# Substitutions in a nanobody designed against a Peptoniphilus PF11148 protein

The starting design was a 121-residue nanobody modelled against a PF11148 family protein from Peptoniphilus, possibly a single domain of it.

Target sequence: MITKRSVRFRLKDETAKVFSVTFDNPKEDIKQADIAAFNSFVMENDIFRPYGAKVASLVGAELVTVTRTDIK

Starting nanobody: QVQLVESGGGLVQAGGSLRLSCTASGYTPNPEITAWYRQAPGKERELVAAINKDDKTKYADSVKGRFTISRDNTKNTVSLQMDSLKPEDTAVYYCNAIVRNLRTEDFHGFWGQGTQVTVSS

A model of the two together, with the target as the first chain:
Amino acid sequence: MITKRSVRFRLKDETAKVFSVTFDNPKEDIKQADIAAFNSFVMENDIFRPYGAKVASLVGAELVTVTRTDIK
Amino acid sequence: QVQLVESGGGLVQAGGSLRLSCTASGYTPNPEITAWYRQAPGKERELVAAINKDDKTKYADSVKGRFTISRDNTKNTVSLQMDSLKPEDTAVYYCNAIVRNLRTEDFHGFWGQGTQVTVSS
Repeated sequence: MITKRSVRFRLKDETAKVFSVTFDNPKEDIKQADIAAFNSFVMENDIFRPYGAKVASLVGAELVTVTRTDIK
Repeated sequence: QVQLVESGGGLVQAGGSLRLSCTASGYTPNPEITAWYRQAPGKERELVAAINKDDKTKYADSVKGRFTISRDNTKNTVSLQMDSLKPEDTAVYYCNAIVRNLRTEDFHGFWGQGTQVTVSS
């Protein structure tokens, strides 16, 4: 049974630093349009500079799920 | 868990004002960025305003001079003061925030659920 869902976006800034932003409890039906919307958000906000440089690209996105099962 | 809660939406006549608030529940350090987006029916979501941890701001051209984004760290709240409202400002307004996670991940992002703003002529 799935007990936790999150989406992890990997980003690269203009100095090639790679970092992640993770959102918990994404909507059930993540699509390429949702990934593009997040990319536009971080690219449009040129004042988002966590390491001093602008975000240059979205490297990847992954759905992370955690499943727990009781052991009898 | 941290959640963002929007409030302050509603129905207002053209020329009127509303103040939206985006409040973080739970413990959140000063976000790297907080932004307001809006989405009208049949249109794509658009950036309205953003404020970073150093109080630098950005506004969409369509709202510049009419909307003001501000932060109150004592209440963990980012507000959007919307003056001189027009019917074309009618939309669902969403706040988003990205915070540095010092324990397990570089950053953690949060979505609000949205609040309806309707401007009647």

The nanobody's CDR3 lay along the target strand from Phe19 to Phe23, pairing with its backbone. CDR1, CDR2 and the framework covered the target's helical Phe41 and Glu44 and the loop that follows. Residues are numbered sequentially along each chain, without an antibody scheme.

All structures and binding effects here are model predictions, and experiments might show otherwise. Each variant was compared with the parent sequence, the best design at that point.

## Gly109 to Arg

Replacing Gly109 in CDR3 with Arg gave a variant that underperformed in silico. Its backbone still paired with target Thr22, and the new side chain reached Phe38. However, binder Ile33 and Leu47 lost target Asn45, and Ile98 lost Phe41, suggesting that the added bulk disturbed packing elsewhere.

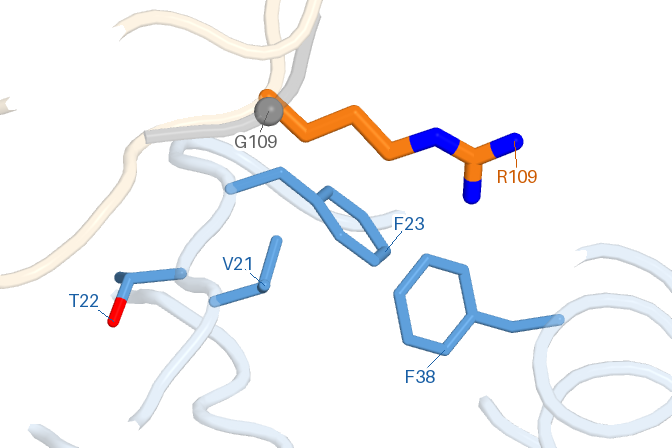
Gly109 to Arg, with the old residue gray, the new one orange, and target Val21, Thr22, Phe23 and Phe38 blue. Each close-up shows one of several predicted models, with close polar atoms joined by dashes; the text counts only contacts that most of the models share.

## Asn96 to Gln

The Asn96 to Gln variant matched the parent sequence in silico. The longer CDR3 amide stayed against target Phe41 and also reached Phe23, but this brought no evident advantage, and Asn was retained.

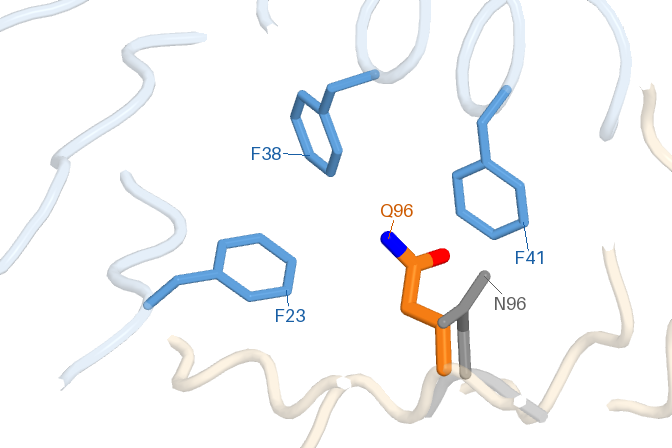
Asn96 to Gln, with target Phe23, Phe38 and Phe41.

## Phe107 to Leu

With Leu in place of Phe107 in CDR3, the variant outperformed in silico and became the parent sequence. Leu preserved the packing against target Phe19, Val21 and Pro50 and the backbone pairing with Thr22, while giving up Tyr51 and the pairing with Ser20. Binder Ile33 also gained target Phe41. The smaller hydrophobic side chain may have fitted this patch more comfortably.

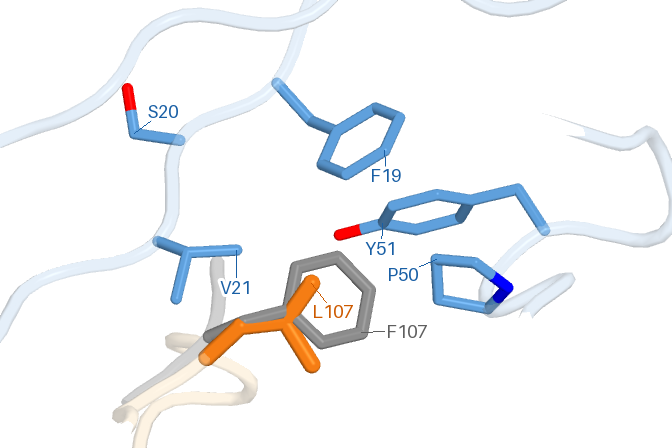
Phe107 to Leu, with target Phe19, Ser20, Val21, Pro50 and Tyr51.

## Leu107 to Val

Shortening Leu107 to Val caused the variant to underperform in silico by a wide margin. Val retained target Val21 and the backbone bond to Thr22, but no longer reached Phe19 or Pro50. It was probably too short to cover the hydrophobic patch, so Leu stayed.

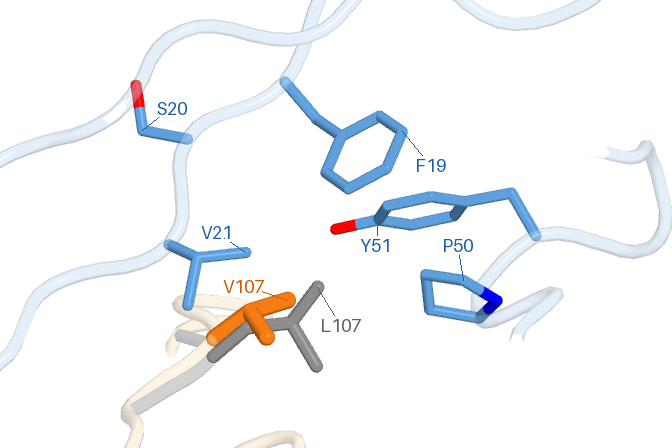
Leu107 to Val, with target Phe19, Ser20, Val21, Pro50 and Tyr51.

## Ile33 to Ala

The Ile33 to Ala substitution in CDR1 underperformed in silico. Ile had bridged the target's helix and loop by touching Phe41, Asn45, Ile47 and Phe48, whereas Ala met only Phe41. Neighbouring contacts rearranged, and binder Lys58 lost its hydrogen bond to the target's Glu44 backbone. A methyl group apparently left this space underfilled.

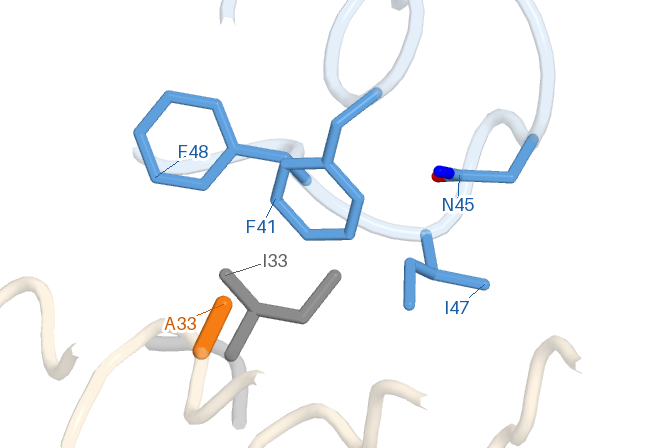
Ile33 to Ala, with target Phe41, Asn45, Ile47 and Phe48.

## Phe110 to His

Exchanging Phe110 in CDR3 for His made no appreciable difference in silico. Either ring only grazed target Phe23, which may explain the tolerance, although binder Ile33 lost contact with target Phe41. The substitution was not kept.

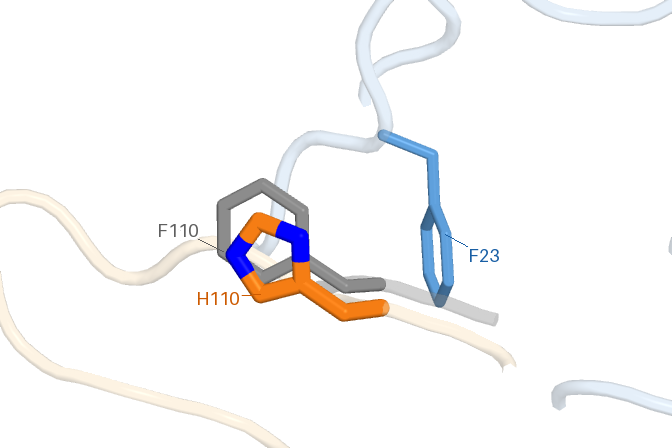
Phe110 to His, with target Phe23.

## Thr57 to Pro

Pro in place of Thr57 in CDR2 underperformed in silico. Both residues made only marginal contact with target Ile47, so the interface offered no explanation. Proline restricts the backbone and lacks an amide hydrogen, which might have strained the nanobody locally.

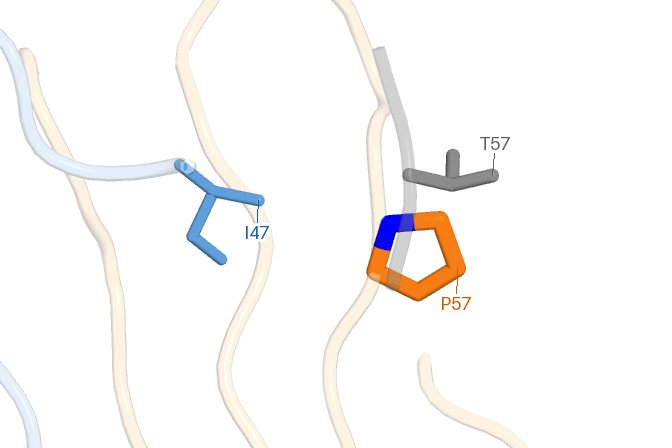
Thr57 to Pro, with target Ile47.

## Lys56 to Asp

The Lys56 to Asp variant outperformed in silico, and this CDR2 substitution joined Leu107 in the parent sequence. Asp, like Lys, scarcely touched target Ile47, and no new contact accounted for the gain. A negative charge may have suited the nearby target Arg49 better, although this model showed no salt bridge between them.

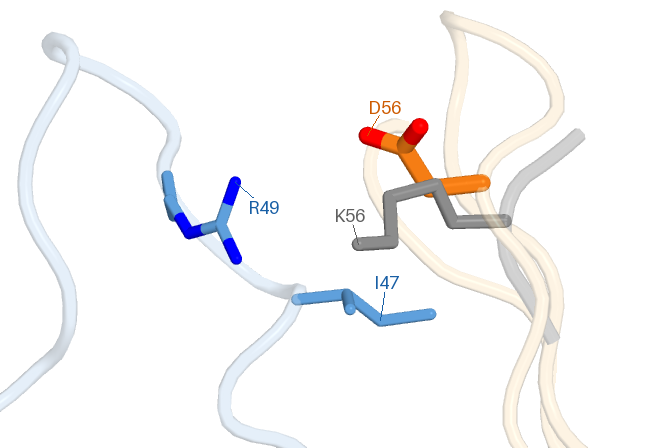
Lys56 to Asp, with target Ile47 and Arg49.

## Ile33 to Leu

Changing Ile33 to Leu left performance in silico essentially unchanged. Leu covered the same target residues, Phe41, Asn45, Ile47 and Phe48, and binder Trp111 gained contact with Phe41. Taken with the Ala variant, this suggested that hydrophobic volume mattered more than branching here. Ile was retained.

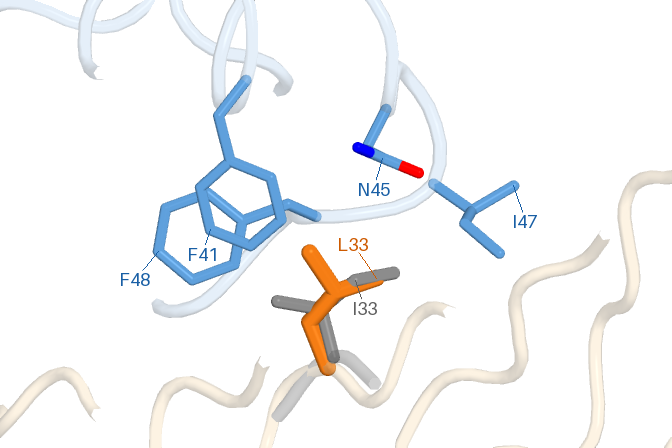
Ile33 to Leu, with target Phe41, Asn45, Ile47 and Phe48.

## Asn52 to Met

Substituting Met for Asn52 in CDR2 produced a variant that greatly underperformed in silico. Asn had rested against target Ile47 and hydrogen-bonded to its backbone, while Met lacked that bond and hardly touched the residue. The nanobody shifted, with Glu32 leaving target Phe48 and Pro50, and Ile33 leaving Asn45. The amide thus seemed to anchor it on the loop.

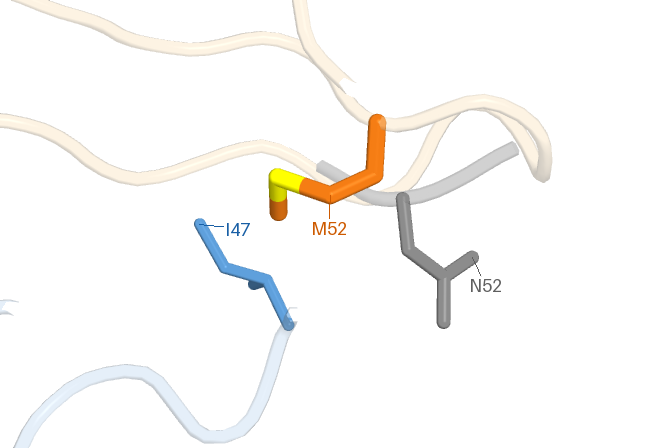
Asn52 to Met, with target Ile47.

## Glu105 to Gly

The Glu105 to Gly variant performed on a par with the parent sequence in silico. This CDR3 position only brushed target Tyr51 in either form, so its side chain appeared dispensable. Binder Arg100 gained packing and a hydrogen bond with Tyr51 without net benefit, and Glu stayed.

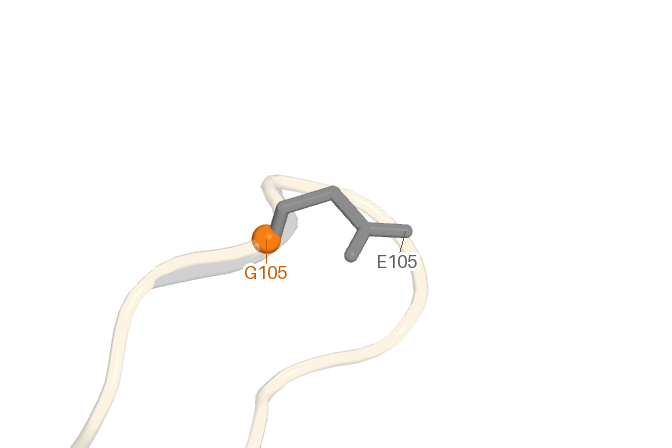
Glu105 to Gly, with no target residue near enough to be drawn.

## Glu32 to Phe

With Phe replacing Glu32 in CDR1, the variant underperformed sharply in silico. Phe lay against target Phe48 and Pro50, as Glu had in the parent sequence. Despite new contacts elsewhere, framework Tyr37 lost its hydrogen bonds to target Glu44 and Asn45, and Ile33 lost Asn45. The rigid ring may have unsettled the fit along the helix.

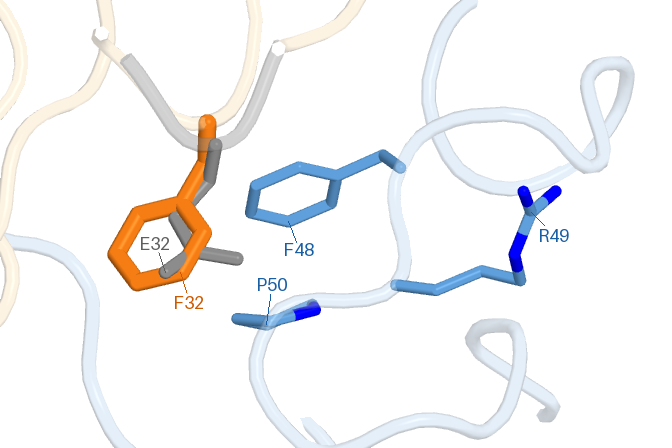
Glu32 to Phe, with target Phe48, Arg49 and Pro50.

## Leu107 to Asn

The Leu107 to Asn substitution underperformed in silico. Asn kept target Val21 and Thr22 and added hydrogen bonds to the Ser20 backbone, but lost Phe19 and Pro50. Binder Tyr37 also lost its bonds to target Glu44 and Asn45, while Asp56 formed a salt bridge with Arg49. The new polar contacts apparently could not make up for these losses.

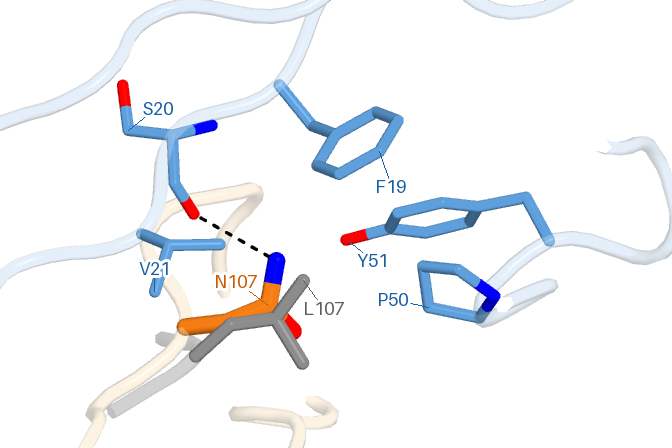
Leu107 to Asn, with target Phe19, Ser20, Val21, Pro50 and Tyr51.

## Leu107 to Arg

Arg in place of Leu107 underperformed severely in silico. It packed against target Val21, Pro50 and Tyr51 and hydrogen-bonded to Tyr51, but missed Phe19, as Val and Asn had. Binder Glu32 and Arg100 both lost their contacts with target Pro50. A long, charged side chain was probably a poor match for this largely nonpolar patch.

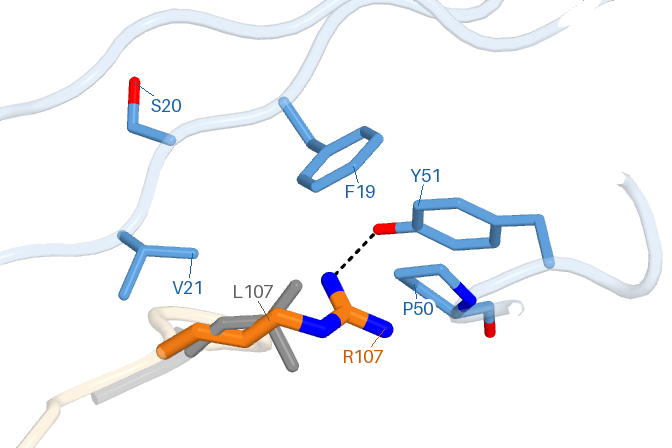
Leu107 to Arg, with target Phe19, Ser20, Val21, Pro50 and Tyr51.

## Asn52 to Asp

The Asn52 to Asp variant underperformed heavily in silico. Asp still touched target Ile47 but lost the bond to its backbone, and binder Glu32 and Ile33 shed the same contacts as in the Met variant. Since Asp resembles Asn in shape but normally cannot donate a side-chain hydrogen bond, both results pointed to a need for a donor.

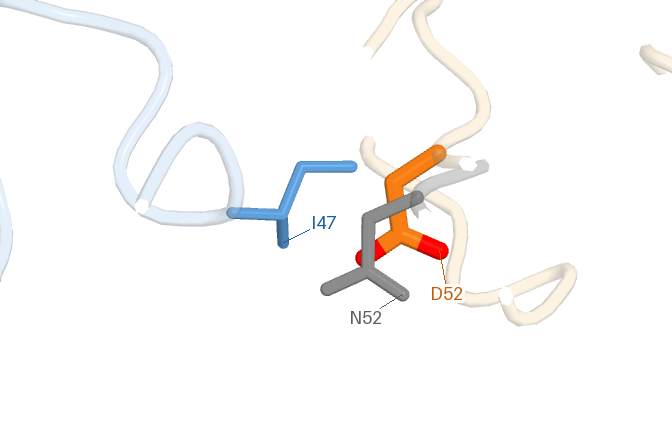
Asn52 to Asp, with target Ile47.

## Ile98 to Thr

Replacing Ile98 in CDR3 with Thr yielded a variant that substantially underperformed in silico. Ile had joined the target's strand, helix and loop through Val21, Phe41 and Phe48, but Thr did not reach Phe41. Binder Glu32, Tyr37 and Trp111 also lost contacts. The smaller, more polar residue probably left a hydrophobic junction poorly filled.

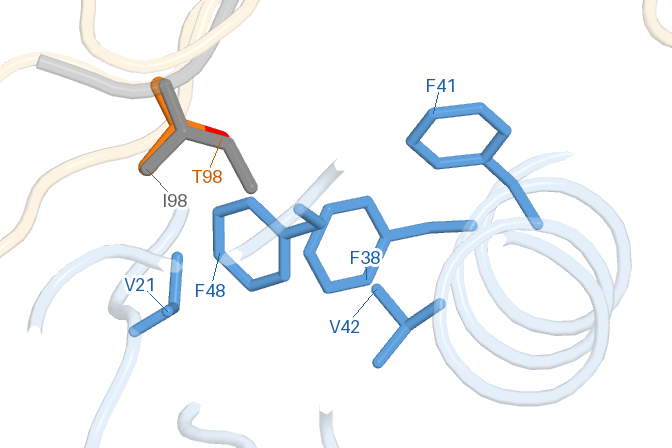
Ile98 to Thr, with target Val21, Phe38, Phe41, Val42 and Phe48.

## The resulting design

The best design carried Phe107 to Leu and Lys56 to Asp. It outperformed the starting nanobody in silico by a large margin, although its predicted interface was only moderately confident.

Final nanobody: QVQLVESGGGLVQAGGSLRLSCTASGYTPNPEITAWYRQAPGKERELVAAINKDDDTKYADSVKGRFTISRDNTKNTVSLQMDSLKPEDTAVYYCNAIVRNLRTEDLHGFWGQGTQVTVSS

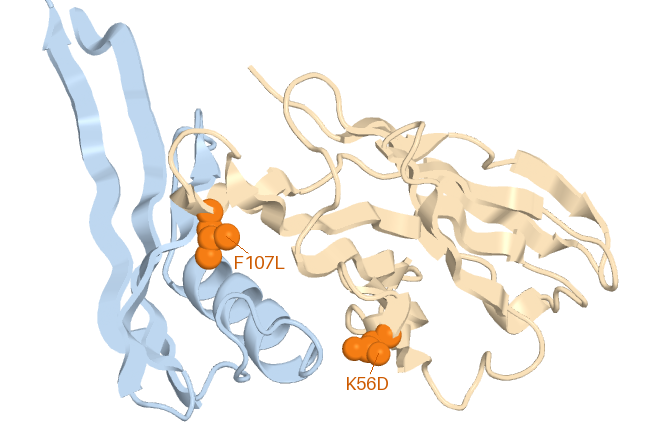
The final complex, with the target pale blue, the nanobody pale orange and the substituted side chains as orange spheres.

## What the predictions favored

The predictions favored hydrophobic side chains of suitable size at three binder positions: Leu107 against target Phe19, Val21 and Pro50; Ile98 among Val21, Phe41 and Phe48; and Ile or Leu at 33 between the helix and loop. Around these, the best design kept CDR3 backbone pairing with target Thr22, Tyr37 bonded to Glu44 and Asn45, and a Lys58 salt bridge to Asp46. Binder position 52 appeared to need an amide donor for the target's Ile47 backbone, and Asp was preferred to Lys at the peripheral position 56.

The models disfavored shrinking the three hydrophobic anchors below Ile or Leu, placing polar residues at 98 or 107, and removing the Asn52 amide. They also argued against Phe at 32, Pro at 57 and Arg at 109, even where a substitution added contacts.